# Mutating a minibinder against RimI

The target is ribosomal protein S18 acetylase RimI from Bacteroidota.

Target sequence: MIIRPYTKADKSACLEAFSSNMPGFFAPEERKDFGEWLDQQEKRDLSDKNECYFVIVTDEKIIGCGGYYIRPDKTTAVMTWGLLHQQYHKQGWGKKLLQYRITAIRAVCPSCAIQLDTTQHSAPFFGKMGFAVTKVTPDFYGPGLDRYDMELKN

Starting binder: MEGSDLFISEKNEAIAQIFAKALRENGLVQKFSAYRLTKEVAGKMSVEEAEEFARELVEKYKN

Here is the predicted structure of the unmutated complex.
């Protein structure tokens, strides 16, 4: 298992991992949005550690991805588009990817609070990793799909 | 339970909160999604314009 920076060759594997998780409501609009986000990551200055996107690879397969950026005020980091292919859920890979992203943030901003938004389905995972719920917005992503804002303090 | 996280840019967060509040307070969350509305106007609308858009949407669909 390795975690490394995203490159443009990884795009279709990342989109496949996305699609494996979110049949129905999220497939058309969300997949397009994520694809456009990935295109912007390909154009980034990779030496700028204030924003990074990573892939997690096992057995020569990309099984997930996720990143971060540091807000301009340098006091807050935000997690970006963290996900695993559905086949690789519940095997500890999500924890490994999240811990890698946290370590990378701490290397460039030791004092940053780390923020993310997720759904009610994933919030317990982040809770076990030390994130606290700061806000819940019911139905934000659609009927029955709530937005959980969560934070890991310095 | 695998810990997916999503992303909305900072400039669109204020707009997203305007839409989320308007839809929730007016019983429109079954017809519209704050997330989707925000993505449709991403980069095209100021905060003030989003407030007006939200008011017009509510007026059109509240009955």
């Amino acid at each position: 298992m390795i975690i490394r920076p995203y490159t443009k060759a990884d795009k279709s594997a990342c989109l496949e991992a996305f699609s494996s998780n979110m049949p129905g409501f999220f497939a058309p609009e969300e997949r397009k949005d994520f694809g456009e986000w990935l295109d912007q990551q390909e154009k980034r200055d990779l030496s700028d550690k204030n924003e990074c996107y990573f892939v997690i690879v096992t057995d020569e397969k990309i099984i997930g991805c996720g990143g971060y950026y540091i807000r301009p005020d340098k006091t807050t980091a935000v997690m970006t588009w963290g996900l695993l292919h559905q086949q690789y859920h519940k095997q500890g890979w999500g924890k490994k990817l999240l811990q890698y992203r946290i370590t990378a943030i701490r290397a460039v901003c030791p004092s940053c609070a780390i923020q993310l938004d997720t759904t009610q389905h994933s919030a317990p995972f982040f809770g076990k990793m030390g994130f606290a719920v700061t806000k819940v917005t019911p139905d934000f992503y659609g009927p029955g799909l709530d937005r959980y804002d969560m934070e890991l303090k310095n | 339970m695998e810990g997916s996280d999503l992303f909305i840019s900072e400039k669109n967060e204020a707009i997203a909160q305007i839409f989320a509040k308007a839809l929730r307070e007016n019983g429109l969350v079954q017809k519209f999604s704050a997330y989707r509305l925000t993505k449709e106007v991403a980069g095209k609308m100021s905060v003030e314009e989003a407030e007006e858009f939200a008011r017009e949407l509510v007026e059109k669909y509240k009955n």

All structures and outcomes here are computational predictions of the binding interface, not measurements.

1. E2N+A34M+Y35W makes the starting design far less likely to bind, by the model. In the starting template, the binder's loop residue E2 lies against target L84 and hydrogen-bonds to the K90 backbone. On binder helix 2, A34 and Y35 both rest on target F140, and Y35 also meets target E30 and Y141. The variant has no reliable pose. Larger side chains may crowd F140, but the mutations cannot be judged separately.

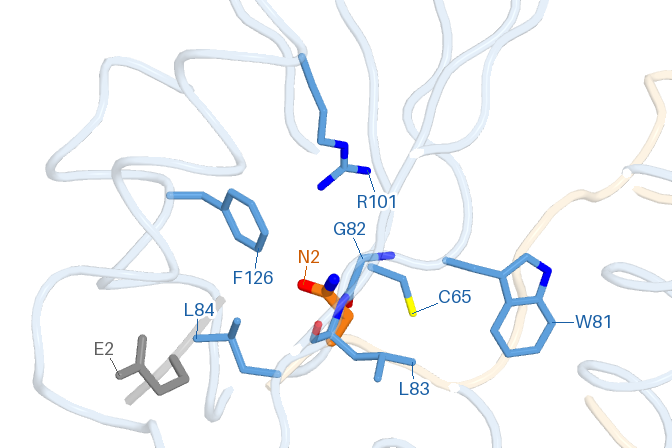
E2N, with the variant overlaid on the template's pose, showing the old side chain in gray, the new in orange and target residues, including W81, L84 and R101, in blue. Here and below, any dashes link polar atoms that lie close in one sampled model; the discussion ignores those that don't recur across predictions.

2. With E2D+A20G+R36E, predicted binding is sharply reduced. The mutations shorten the acid beside target L84, remove the helix 1 methyl group that meets target F140, and reverse a charge that grazes target E29. Lost packing and repulsion are plausible causes, though the model cannot place this variant well enough to show either.

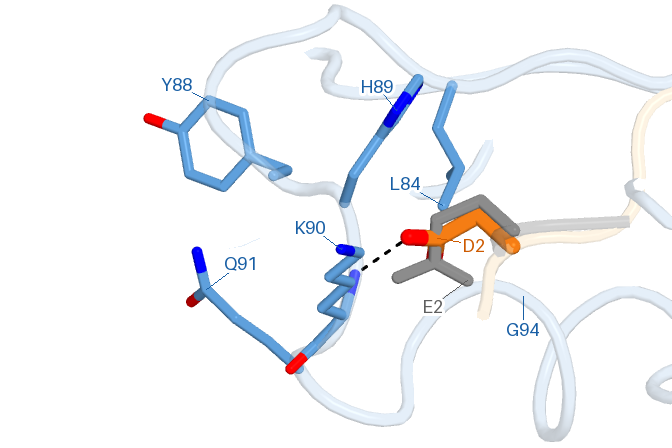
E2D near target L84, H89 and K90.

3. G3E improves predicted binding and becomes the template. Binder G3, in the N-terminal loop, only brushes target G82, S122, F125 and F126, and the glutamate has no lasting partner. The pose shifts, with binder Q17 moving its hydrogen bond from target K135 to T137 and binder E2 and D5 left without stable contacts. The benefit may come from this repositioning, since the new side chain's contacts do not explain it.

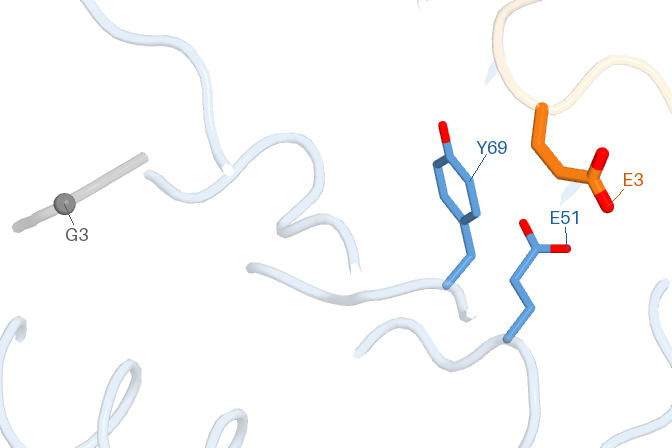
G3E with target E51 and Y69, the old binder overlaid on the new pose.

4. The Y35L variant is less likely to bind, by the model. On helix 2, leucine preserves the tyrosine's packing against target E30, F140 and Y141 and its backbone hydrogen bond with F140. It gives up both packing and a hydrogen bond with target D33, and binder A34 loses its backbone bond to F140. The tyrosine's reach and hydroxyl appear to suit this mixed aromatic and acidic patch.

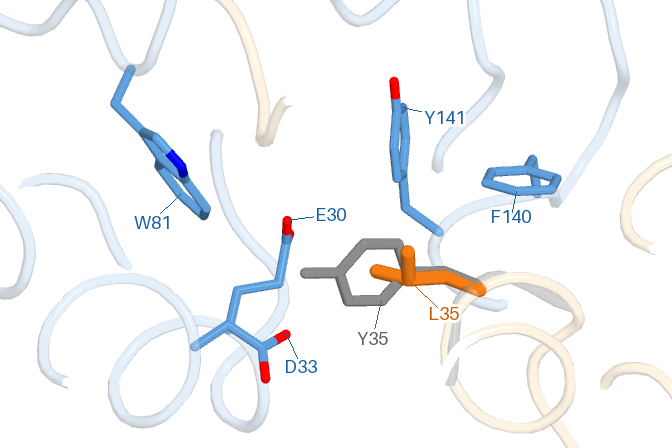
Y35L among target E30, D33, F140 and Y141.

5. Predicted binding is reduced by E13L+A16G+Q30N. On helix 1, E13 forms salt bridges with target K135 and R147, whereas leucine merely skims R147. Binder G16 and N30 retain only faint contact with target F140 and P143, respectively, and the pose moves. Removing the acid near target D149 should ease repulsion, but apparently not enough to offset these losses.

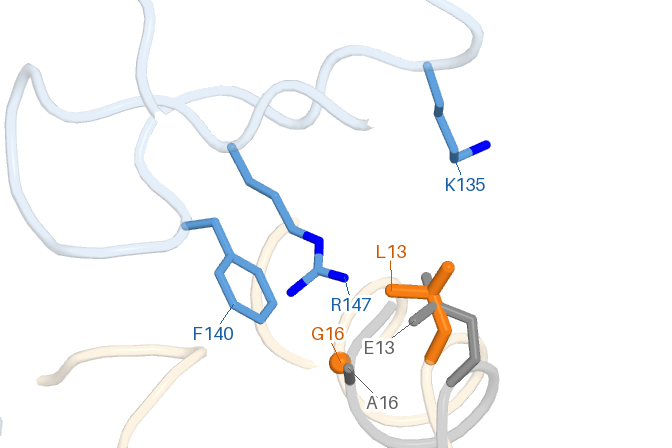
E13L and A16G beside target K135, F140 and R147.

6. E3L+F7A+R24F lowers the modelled likelihood of binding. Unlike the glutamate, binder L3 nestles against target L116, D117, T118 and F126 and makes a backbone hydrogen bond with W81. Binder F24 keeps the arginine's contact with target P138, while A7 loses the ring's light touch on target R71 and R147. Binder E13 also loses its salt bridge to target K135. These losses may outweigh the gains at position 3.

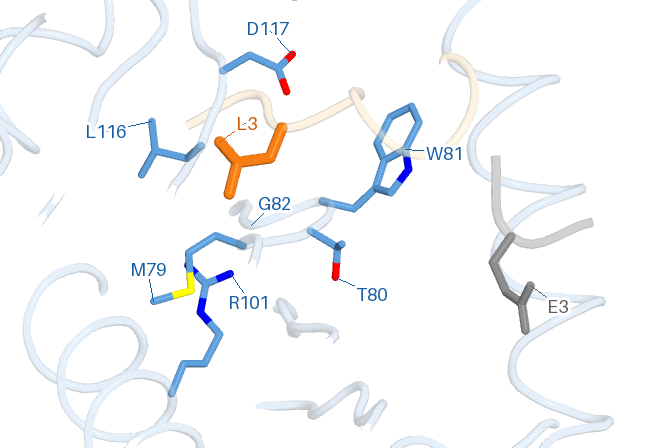
E3L with target W81, L116 and D117, the old binder overlaid on the new pose.

7. For M1Y+I8A+A34E, predicted binding is greatly reduced. In the template, M1 has no persistent contact and I8 only grazes target Y69 and R71, but A34 sits against target F140 and shares a backbone hydrogen bond with it. No dependable pose emerges. A carboxylate forced against that ring is a reasonable suspect, though it is not tested alone.

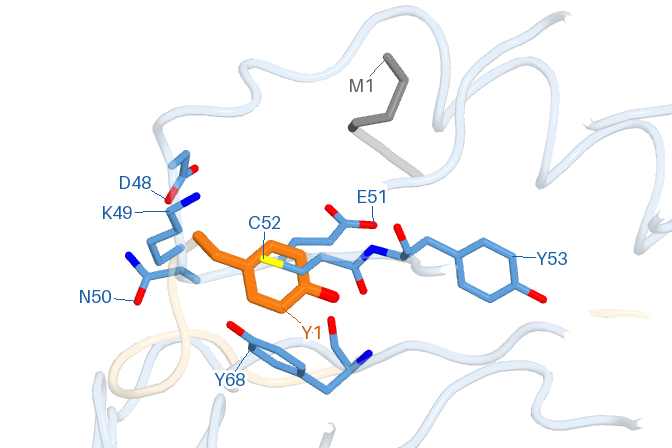
M1Y near target E51, Y53 and Y68, the variant overlaid on the template's pose.

8. K21E leaves the design less likely to bind, by the model. Neither side chain at this helix 1 position holds a target contact. Elsewhere, binder M1 gains packing against target G82, F125 and F126, while binder E13 loses its salt bridge with target K135. The charge reversal seems to act indirectly, perhaps through longer-range electrostatics.

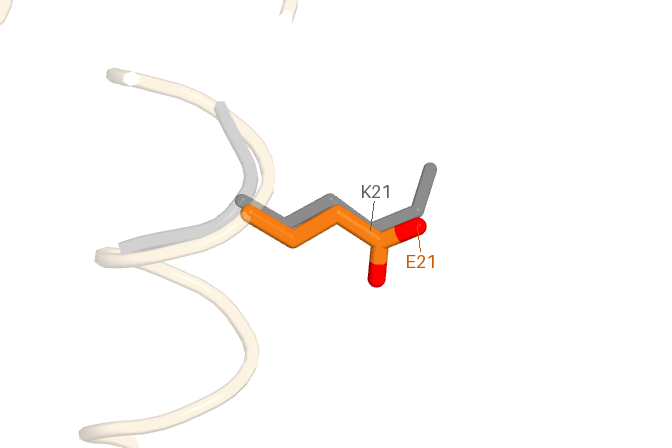
K21E, with no target residue close enough to draw.

9. I8Y+Q30F+S33I brings a large drop in predicted binding. All three loop positions gain bulk: I8 at the edge of target Y69 and R71, Q30 against target P143, and S33 just beside target F140, Y141 and G142. There may be too little room, but the variant's placement is too uncertain to locate a clash.

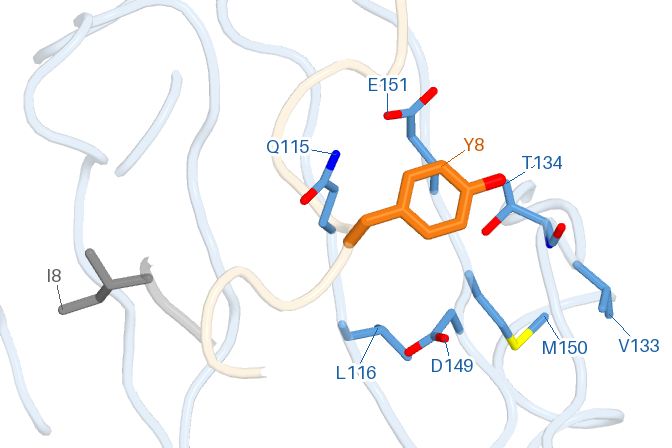
I8Y near target Q115, V133 and D149, the variant overlaid on the template's pose.

10. Q17A reduces predicted binding. Alanine cannot replace the glutamine's hydrogen bond from helix 1 to target T137. The pose shifts, and binder E13 parts from target K135. Binder M1 and E2 pick up contacts without rescuing the variant, which suggests that the glutamine helps hold helix 1 against this target strand.

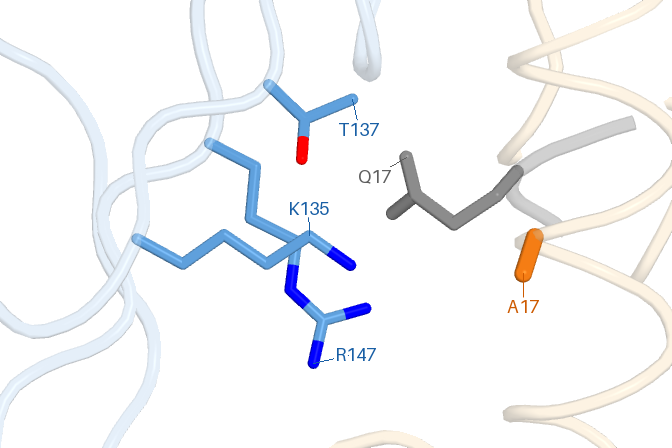
Q17A beside target K135, T137 and R147.

11. By the model, E2M+E13M+A34R is much less likely to bind. Binder E2 has no stable contact to lose, but methionine cannot reproduce the salt bridges from E13 to target K135 and R147. Arginine also puts a long, charged chain where binder A34 fits against target F140. Either change could matter, and there is no trustworthy pose to distinguish them.

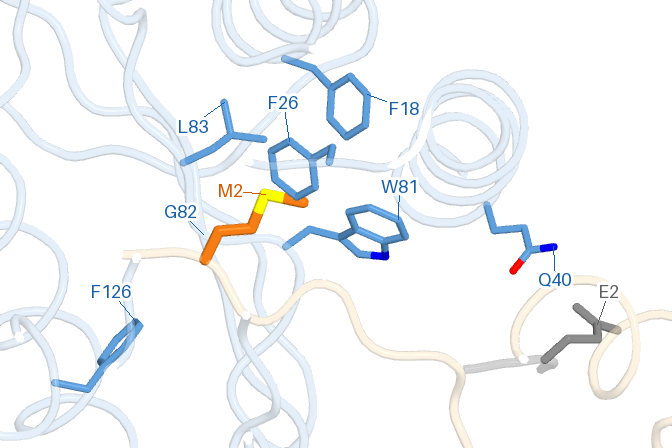
E2M near target F26, W81 and F126, the variant overlaid on the template's pose.

12. With E2S, predicted binding is essentially unchanged. Where the loop glutamate has no regular partner, serine touches target F26 and hydrogen-bonds through its backbone to target T118. These added contacts bring no evident advantage, and the template keeps E2.

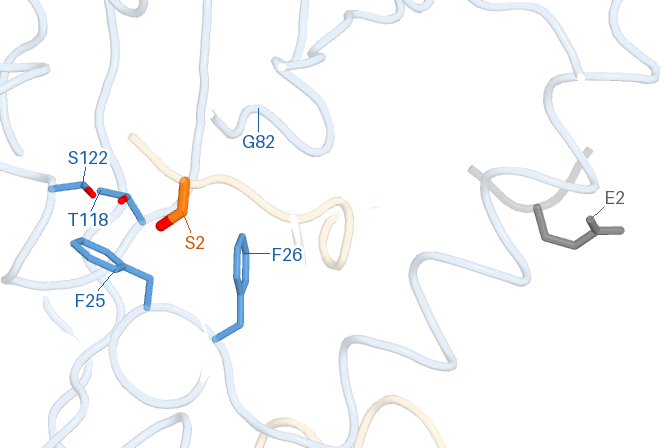
E2S with target F25, F26 and T118, the old binder overlaid on the new pose.

13. The model finds E2Q+F7W+S33D less likely to bind. Binder Q2 gains packing with target F25 and F26, and its backbone bonds to T118 and S122. Binder W7 trades marginal contact with target R71 and R147 for marginal contact with Y69. The binder's new D33 leans on target Y141 but lies near target E29, so repulsion between acids may contribute.

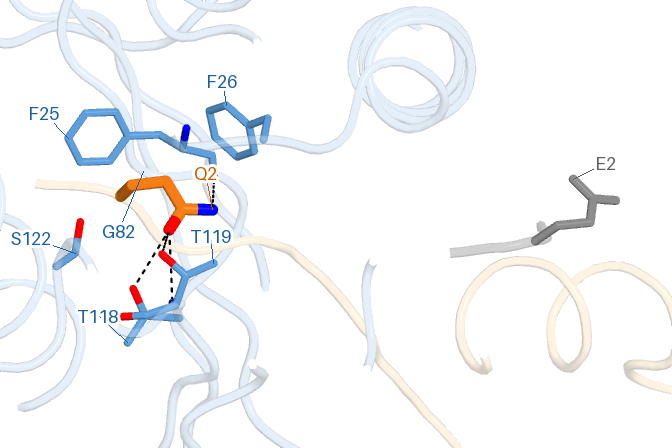
E2Q with target F25, F26, T118 and S122, the old binder overlaid on the new pose.

14. E2Q alone leaves predicted binding about the same and is not kept. In a shifted pose, the glutamine brushes target F26, D117 and T118, and binder E13 loses its salt bridge to target K135. This neutral result points to F7W, S33D or the combination as the source of the previous variant's decline.

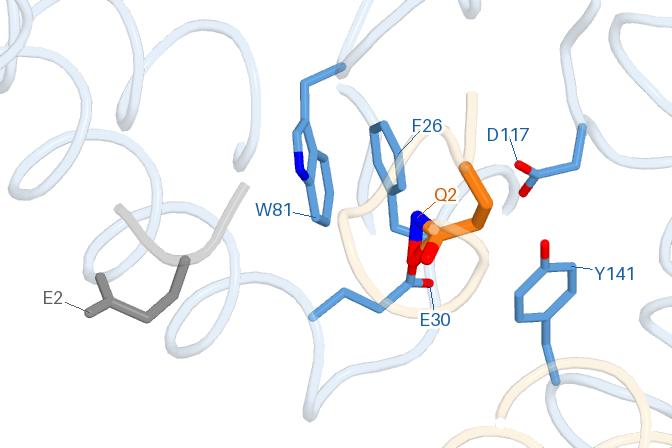
E2Q with target F26, W81 and D117, the old binder overlaid on the new pose.

15. A16F strongly reduces predicted binding. The template's alanine on helix 1 sits directly against target F140, and with phenylalanine there the model finds no convincing arrangement. The likely reason is steric: a space that suits a methyl group may not admit a ring.

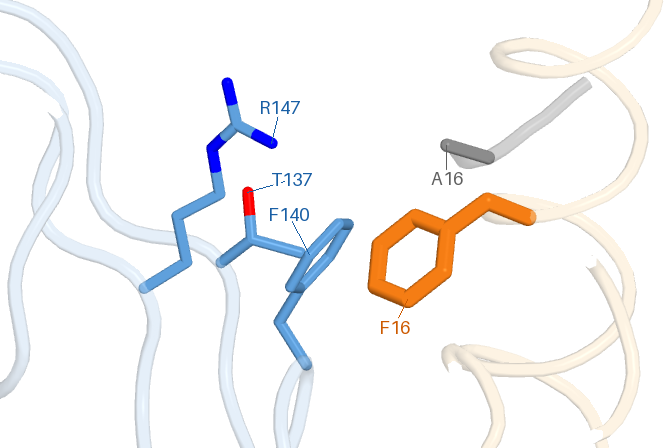
A16F beside target T137, F140 and R147.

16. E3K+D5P+A16G is more likely to bind, by the model, and becomes the template. Binder E3 and D5 have no lasting contacts, but both replacements engage. K3 forms a salt bridge with target E30, hydrogen-bonds to the F25 backbone, lies along F26, D117 and Y141, and pairs backbones with W81 and D117. Lysine's hydrocarbon stem and charged tip plausibly suit this aromatic, acidic site. Binder P5 rests on target W37 and W81 and may stiffen the loop.

Binder G16 keeps only slight contact with target F140, and binder Q17 returns to target K135. A16G also appears in the unfavorable variant 5, so the loop mutations are the likelier contributors, although none is isolated.

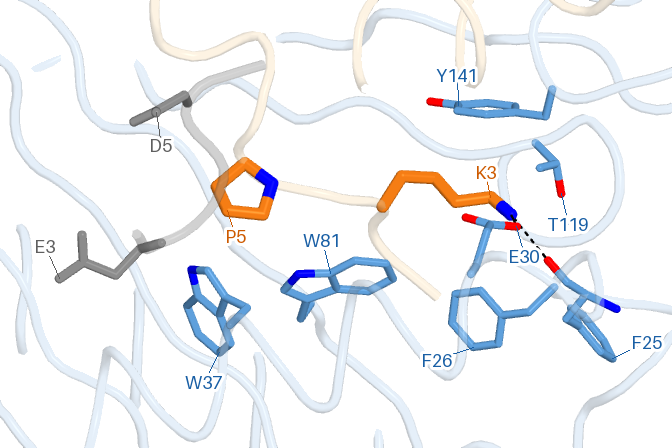
E3K and D5P with target F26, E30, W37 and W81, the old binder overlaid on the new pose.

17. E2Q+I8F+R36K reduces predicted binding relative to the new template. Binder E2 now has a salt bridge with target R101, which glutamine replaces with a hydrogen bond. Binder F8 keeps the contacts with target Y69 and R71 but loses V78. On helix 2, K36 only skims target E29, giving up the arginine's hydrogen bond to that backbone and its salt bridge with target D33. Any of these losses could count, including that from the previously neutral E2Q.

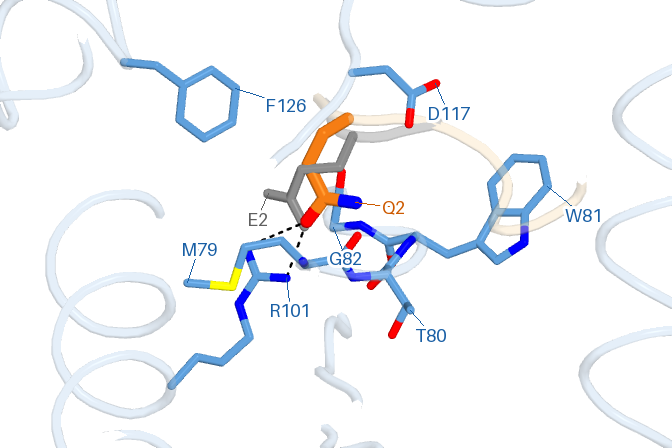
E2Q among target M79, G82, R101 and F126.

The best design is variant 16, which carries G3K+D5P+A16G relative to the start. By the model it is far more likely to bind than the starting design, and its interface is predicted with confidence.

Final binder: MEKSPLFISEKNEAIGQIFAKALRENGLVQKFSAYRLTKEVAGKMSVEEAEEFARELVEKYKN

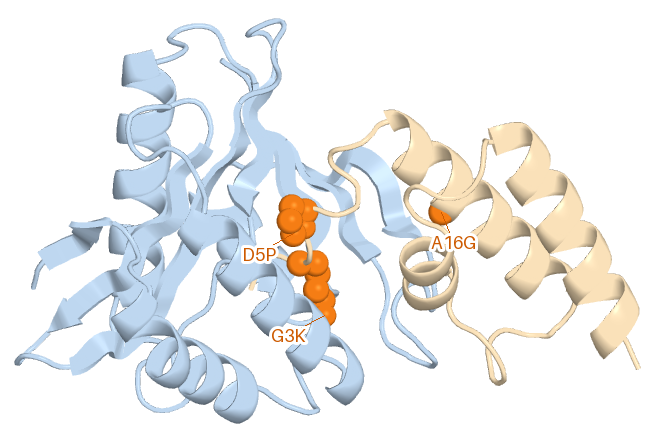
The whole final complex, with the target in pale blue, the binder in pale orange and the side chains that differ from the start as orange spheres.

The predictions favor an N-terminal loop fitted closely around target W81 and G82. In the best design, hydrophobic M1 lies among target F25, F26, L83 and L84, acidic E2 pairs with target R101, and basic K3 pairs with target E30. Binder P5 meets the target's W37 and W81, and I8 meets its Y69 and V78. This loop rearranges between variants, so a substitution tolerated in one template may not be tolerated in another.

On the helices, the predictions favor small side chains at binder positions 16, 20 and 34 around target F140, with tyrosine at 35 reaching target D33. Polar contacts flank this patch: binder E13 with target R147, binder Q17 with target K135 or T137, and binder R36 with target D33.

Single mutations argue against a bulky ring at binder position 16, alanine at 17, an acid at 21 and leucine at 35. Combined mutations suggest, less firmly, avoiding large residues at 34, loss of the acid at 13 and new negative charge near target E29.